Target, an HTH domain protein: MGSPGRKPTVADEDILAVFRQASDPVLTTQEVSNELEIGHRGTFDRLKKLVEMDDLSMKKVGDTGAVWWYPAALRNKYQS

Starting nanobody, numbered sequentially along its chain: EVQLVESGGGLVQAGGSLRLSCVASGITLDLHPMAWYRQPPGNERDWVATIVDDMLFIADSVKGRFTVSRDNAKNTLYLQMNSLEPEDTATYYCWDYDGQIWGQGTLVTVSS

This is the structural model for those sequences.
């Protein structure tokens, strides 16, 4: 649910499309932000919400951030 | 300082196999998402494979022929390449997602 009286200019479907269109299935927050018209912090918050909804997966890495991937879009071999 | 050093490239006949190595220093590889990319002569870098923890993501063009593994004791990432084709000719690079750092590359040439 977006904020009252305003809806996001970038829909969840637009974010998931970034993952569907990328050649590398695993993206950093900055790589996703580069494809969207929202800043790095806003991108991180949106991606985190999608992980909480079980649409995306993520791993925190080092001291700088996270990598993200969209399991439903992947046709490559998975190891779980 | 973080460094990635690829090795194991060379000239191989079509149908052959090679194993590439990427030795890391300055980071502990076992916890880092890592990838292999390749750059065919005169072309842009193409994604080949990614490993996140124990999950493997492999490009469709090499699925069933290439695989990725790690040896944590040697702090080394491997790319095992089987059934090589001339189209696999490229400089192969490893990539650390967290550090956003490339190695210098190792050239693989597959002759027909």
């Amino acid at each position: 649910m977006g904020s009252p009286g305003r809806k996001p200019t970038v829909a969840d479907e637009d974010i998931l499309a970034v993952f569907r269109q990328a050649s590398d299935p695993v993206l950093t927050t900055q790589e996703v932000s580069n494809e969207l018209e929202i800043g790095h912090r806003g991108t991180f918050d949106r991606l985190k919400k999608l992980v909480e909804m079980d649409d995306l997966s993520m791993k925190k890495v080092g001291d700088t951030g996270a990598v993200w991937w969209y399991p439903a879009a992947l046709r490559n071999k998975y190891q779980s | 300082e973080v460094q990635l050093v690829e090795s194991g490239g060379g000239l191989v006949q079509a149908g052959g196999s090679l194993r590439l190595s990427c030795v890391a220093s300055g980071i502990t590889l076992d916890l880092h998402p890592m990838a292999w990319y390749r750059q065919p002569p005169g072309n842009e870098r193409d994604w080949v494979a990614t490993i996140v923890d124990d999950m493997l993501f492999i490009a469709d063009s090499v699925k069933g022929r290439f695989t990725v593994s790690r040896d944590n004791a040697k702090n080394t990432l491997y790319l095992q390449m089987n059934s090589l084709e001339p189209e696999d000719t490229a400089t192969y690079y490893c990539w650390d997602y967290d550090g956003q750092i490339w190695g210098q590359g190792t050239l693989v040439t597959v002759s027909s």

All structures and effects here come from comparing computer predictions, not from measurements.

## Trial 1

Would P to E at position 33, in the binder's CDR1, hurt its hold on the target?

Result: Yes, it is predicted to hurt badly. In the parent (the best design so far), P33 rests against the target's K59, V61 and V67. Glutamate leaves no reliable pose, perhaps because its charge suits those valines poorly.

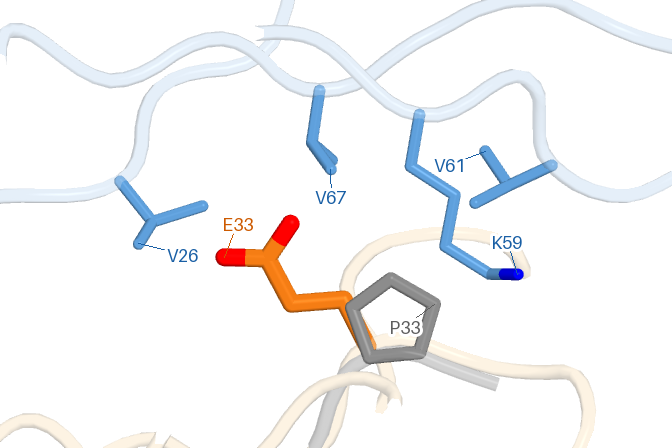
P to E at position 33, overlaid on the parent's pose near V26, K59, V61 and V67, with the old side chain gray, the new orange and target residues blue. In every panel, a dashed line is a polar contact in that particular model; the discussion ignores those that don't recur across predictions.

## Trial 2

Is it true that L to I at position 56, in CDR2, leaves binding unaffected?

Result: Yes, predicted binding is essentially unaffected. Leucine only grazes the target's Y78 and isoleucine makes no lasting contact, so little seems at stake.

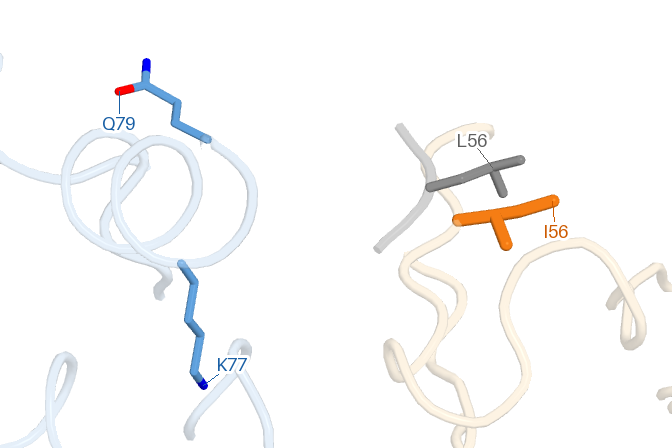
L to I at position 56, near target K77 and Q79.

## Trial 3

True or false: D to E at position 53, in CDR2, strengthens binding.

Result: False; predicted binding weakens. D53 forms a salt bridge with the target's K59. Glutamate keeps the charge but yields no dependable pose, suggesting that side-chain length matters too.

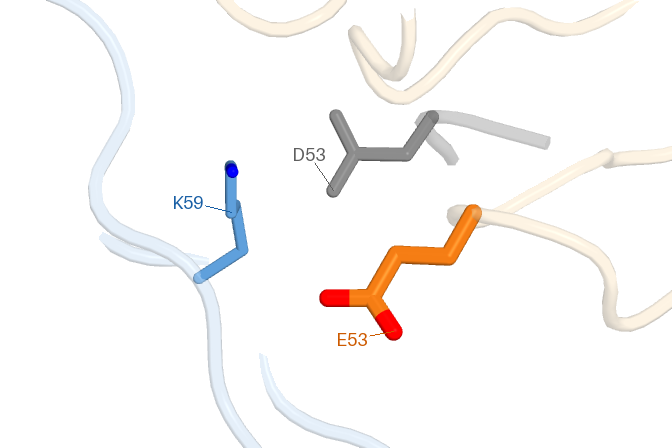
D to E at position 53, beside target K59.

## Trial 4

If the binder carried P to M at position 33, would binding get stronger?

Result: No, it is expected to weaken. Methionine reaches the target's V26 and W69 but leaves V61, and the binder shifts. Its D98 gains a salt bridge with target K59, while its T50 loses a hydrogen bond to target D24, and T50 and V52 both leave V26. The longer side chain may displace the binder.

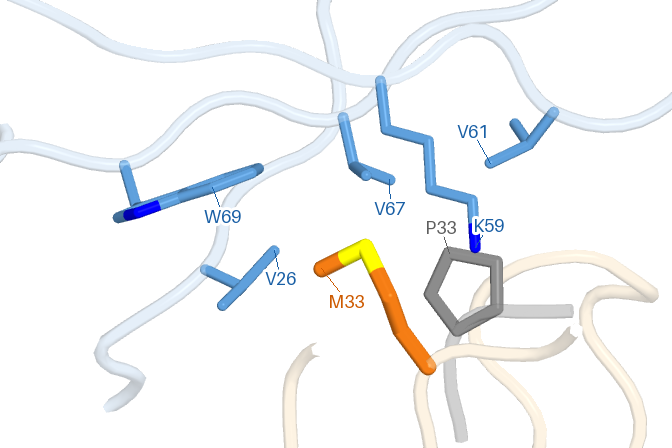
P to M at position 33, among target V26, K59, V61, V67 and W69.

## Trial 5

Does Y to L at position 97, in CDR3, compromise binding?

Result: No, it is a predicted improvement and becomes the parent. Tyrosine hydrogen-bonds to the target's D24 and touches V26 and V67. Leucine keeps only the valine contacts, so nonpolar fit apparently matters more here than that bond.

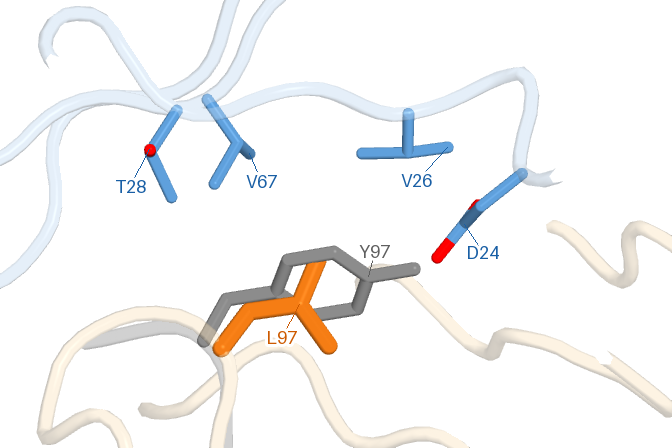
Y to L at position 97, near target D24, V26, T28 and V67.

## Trial 6

Would T to L at position 50, in CDR2, hurt binding?

Result: Yes, severely, by prediction. T50 hydrogen-bonds to the target's D24 and lies against V26. Leucine is bulkier and lacks the hydroxyl, which may explain why no credible pose emerges.

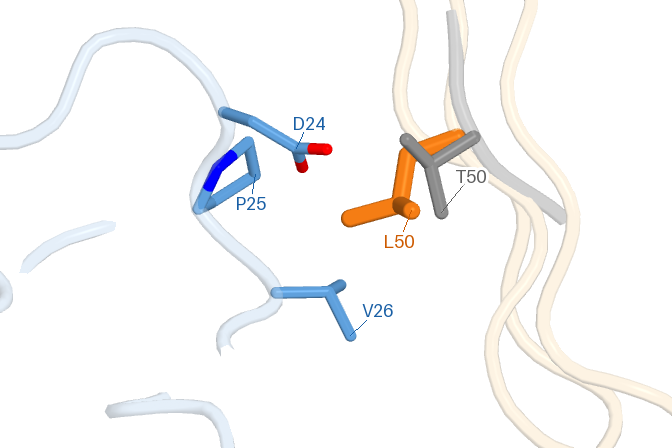
T to L at position 50, overlaid on the parent's pose by target D24, P25 and V26.

## Trial 7

Is it true that T to P at position 50 leaves binding unaffected?

Result: No, modelled binding drops sharply, with no reliable pose. Proline also cannot donate a hydrogen bond to target D24, and it may distort the binder's strand.

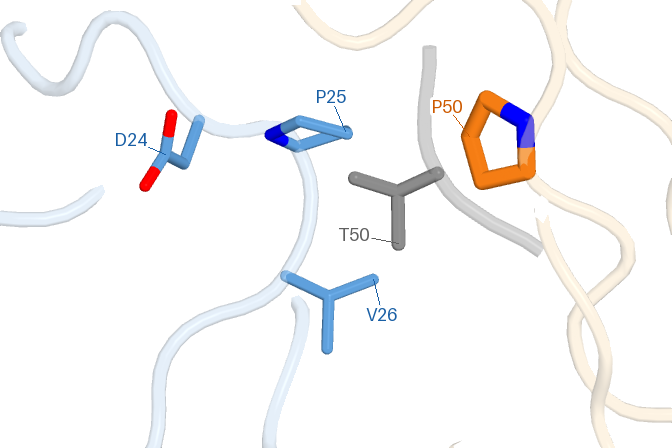
T to P at position 50, by target D24, P25 and V26.

## Trial 8

True or false: A to Y at position 35, L to I at 97 and D to N at 98 together strengthen binding.

Result: False; predicted binding is much weaker, and the pose is uncertain. The parent's A35 brushes target D24, L97 meets V26 and V67, and D98 meets V61. Tyrosine could crowd the interface, but no replacement is isolated.

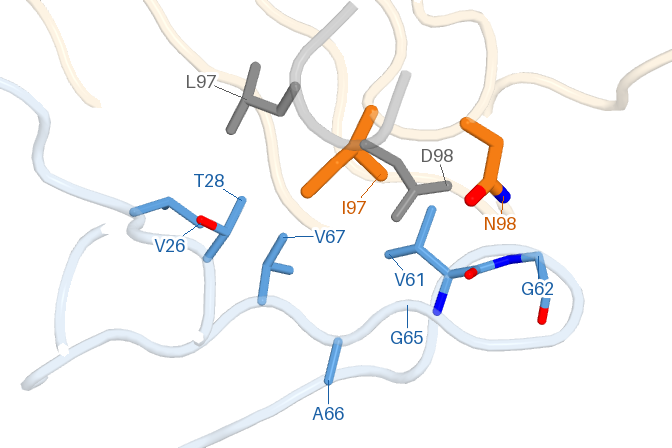
L to I at position 97 and D to N at 98, near target V26, V61 and V67.

## Trial 9

If CDR2 carried D to Q at position 53, M to L at 55 and F to L at 57, would binding get stronger?

Result: No, it is predicted to weaken greatly, with no dependable pose. The parent's M55 touches target W69, and F57 covers P25, V26, W69 and L74. Neutral glutamine cannot keep the salt bridge to target K59, a plausible but unproven cause.

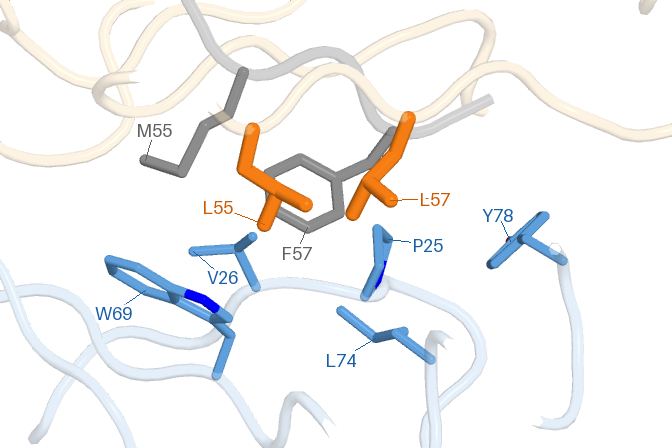
F to L at position 57 and M to L at 55, near target P25, V26, W69 and L74.

## Trial 10

Does H to N at position 32, in CDR1, compromise binding?

Result: No, it matches the parent in prediction. Histidine touches the target's V61 while asparagine has no steady partner, so that contact seems dispensable.

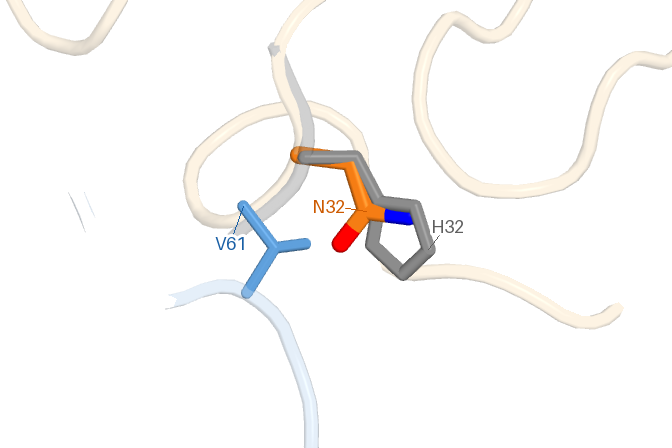
H to N at position 32, beside target V61.

## Trial 11

Would D to Y at position 53, D to L at 98 and Q to T at 100 hurt binding?

Result: Yes, the predicted loss is large, and no credible pose remains. The parent's D98 touches target V61, and Q100 grazes T28 and E31. The salt bridge from binder D53 to target K59 is again removed, though any of these replacements could contribute.

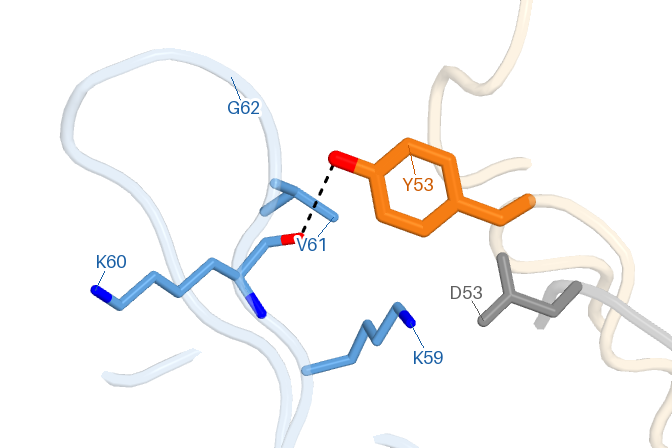
D to Y at position 53, near target K59 and V61.

## Trial 12

Is it true that M to F at position 55 leaves binding unaffected?

Result: Yes, computed binding is about the same. Both nonpolar side chains lie against the target's W69. New contacts from binder W47 to target D24 and binder D60 to target Y78 bring no evident benefit.

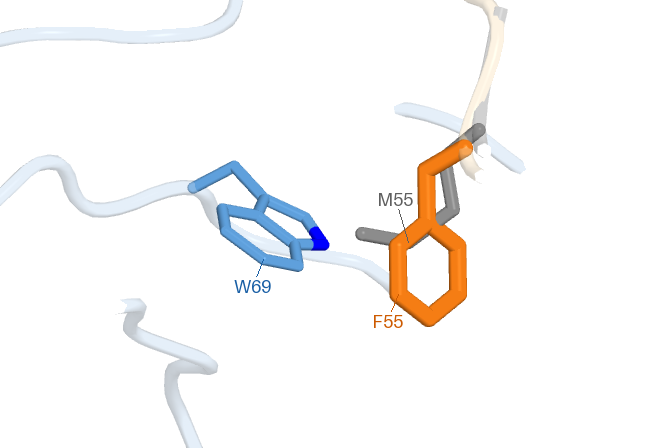
M to F at position 55, against target W69.

## Trial 13

True or false: L to D at position 31, H to D at 32 and M to L at 55 together strengthen binding.

Result: False; predicted binding is essentially unchanged. Binder position 31 still only grazes target K59, position 32 lets go of V61, and leucine takes over the W69 contact. The acidic residues are probably tolerated because they sit at the interface's edge.

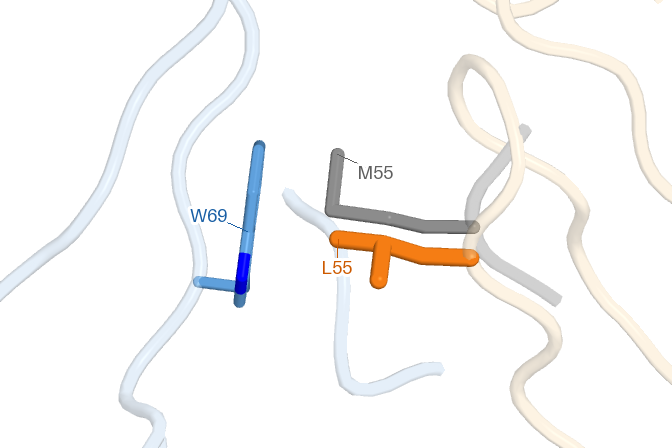
M to L at position 55, against target W69.

## Trial 14

If the binder carried F to L at position 57 alone, would binding get stronger?

Result: Yes, it is predicted to strengthen, and this becomes the parent. Leucine keeps the target's P25 and L74 but trades V26 and W69 for K77 and Y78. The binder's I58 gains a backbone hydrogen bond with target K77, while its W47 reaches K77 and its M55 reaches Y78. The smaller side chain may let this target loop settle closer.

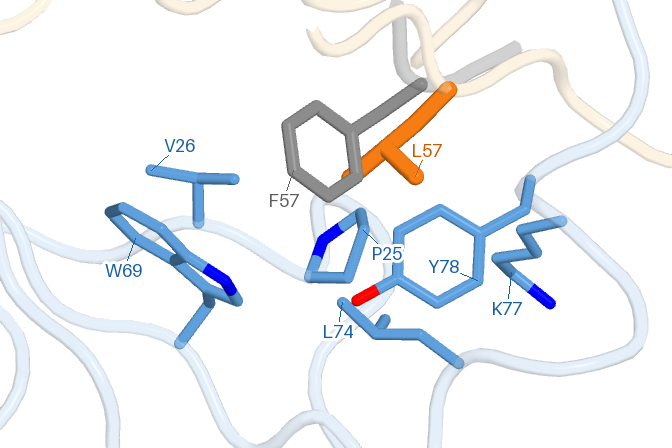
F to L at position 57, among target P25, V26, W69, L74, K77 and Y78.

## Trial 15

Do D to E at position 53, L to S at 97 and D to Y at 98 compromise binding?

Result: Yes, they lower predicted binding. The pose shifts, and binder E53 leaves target K59 for a salt bridge with R75 and hydrogen bonds to the target's S57 and W69. Serine keeps target V67 but loses V26, and tyrosine only skims V61. The new polar contacts apparently fail to offset the losses, though individual effects cannot be separated.

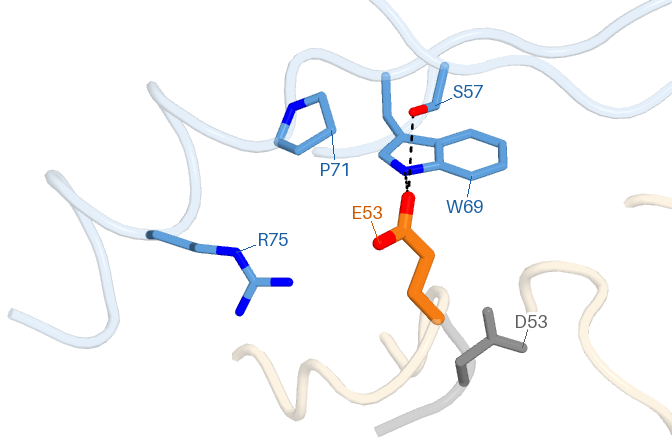
D to E at position 53, with the parent overlaid on the new pose, near target S57, W69 and R75.

## Trial 16

Would L to K at position 97 hurt binding?

Result: Yes, it is expected to hurt. Lysine gives up leucine's packing against target V26 and V67 and forms salt bridges with D24 and E31. The binder shifts, and its Y37 loses a hydrogen bond to target D24. Charge pairing seems a poor substitute for nonpolar contact here.

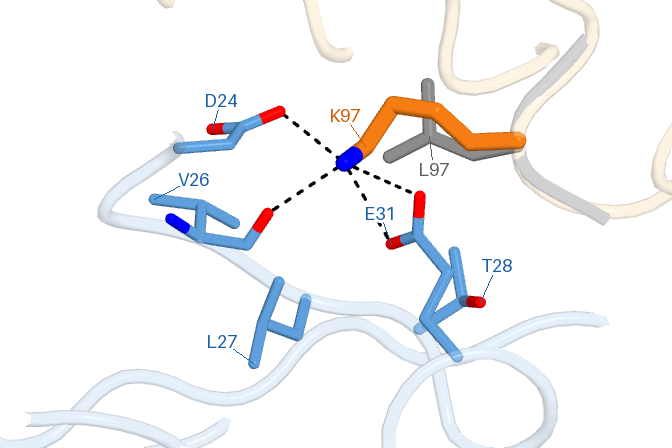
L to K at position 97, with the parent overlaid on the new pose, near target D24, V26, T28 and E31.

## Trial 17

Is it true that P to V at position 33 leaves binding unaffected?

Result: No, predicted binding falls steeply. Proline sits against the target's V61 and V67, while valine gives no reliable pose. Both are small and nonpolar, so the contacts do not explain the loss.

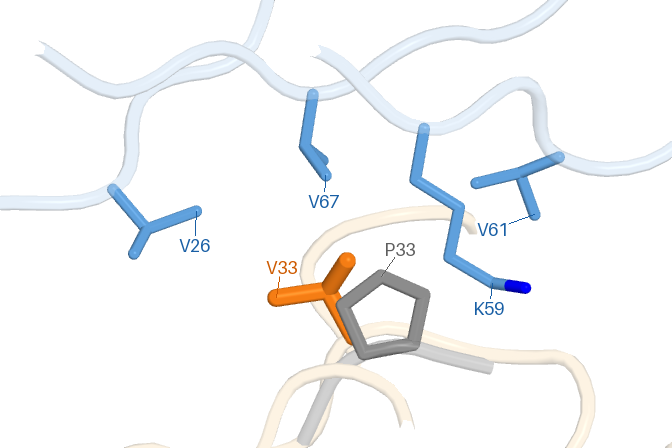
P to V at position 33, overlaid on the parent's pose near target K59, V61 and V67.

## Trial 18

True or false: P to V at position 33, L to T at 56 and D to P at 98 together strengthen binding.

Result: True, predicted binding improves, and all three enter the parent. Valine touches target K59 and V67, and proline keeps aspartate's contact with V61. Where leucine only brushed the target's K77 and Y78, threonine hydrogen-bonds to Q79, including backbone to backbone. The binder's framework joins in: D60 forms a salt bridge with target K77, and T67 and V68 engage Q79. Since valine alone fares badly, its effect evidently depends on the accompanying replacements, but neither can be credited separately.

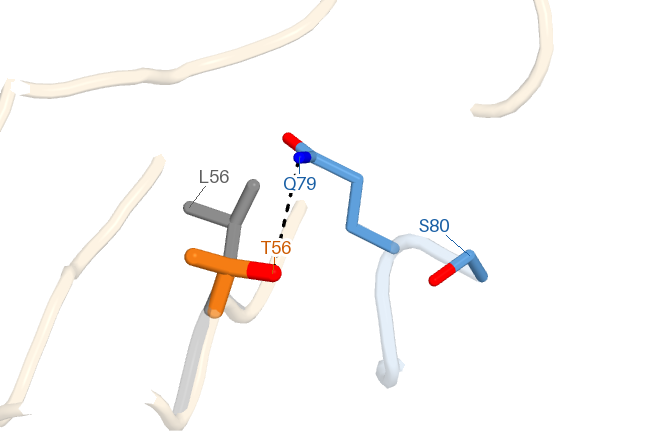
L to T at position 56, beside target Q79 and S80.

## Trial 19

If the binder carried Q to K at position 100, in CDR3, would binding get stronger?

Result: No, it is predicted to weaken greatly, with no dependable pose. Q100 now hydrogen-bonds to the target's E31. Lysine could in principle pair with that glutamate, so the contacts leave the loss unexplained.

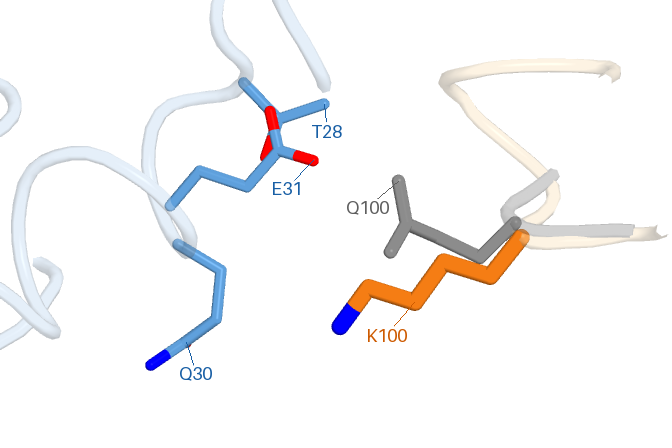
Q to K at position 100, overlaid on the parent's pose near target T28, Q30 and E31.

## What the target wants

The best design comes from trial 18, carries V33, T56, L57, L97 and P98, and is predicted to bind far better than the start: EVQLVESGGGLVQAGGSLRLSCVASGITLDLHVMAWYRQPPGNERDWVATIVDDMTLIADSVKGRFTVSRDNAKNTLYLQMNSLEPEDTATYYCWDLPGQIWGQGTLVTVSS

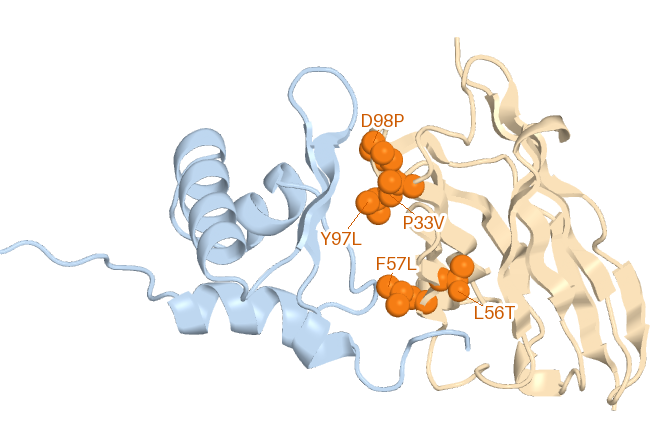
The final complex, with the target pale blue, the binder pale orange and side chains that differ from the start as orange spheres.

The predictions favor nonpolar cover for the target's P25, V26, V61, V67, W69 and L74, with leucine at binder positions 57 and 97 and methionine, leucine or phenylalanine at 55. The binder's W47 and V52 also pack against this surface, though neither is varied.

The favored polar anchors are binder T50 and Y37 at target D24, aspartate 53 at target K59, and glutamine 100 at target E31. The best design also grips the target's N76 to Q79 loop through binder T56, I58 and nearby framework residues. Valine at binder position 33 is favored only alongside T56 and P98, while positions 31 and 32 appear tolerant.

In the binder, the predictions argue against replacing T50 or D53, putting glutamate or methionine at 33, and adding lysine at 97 or 100, even with acidic target residues nearby.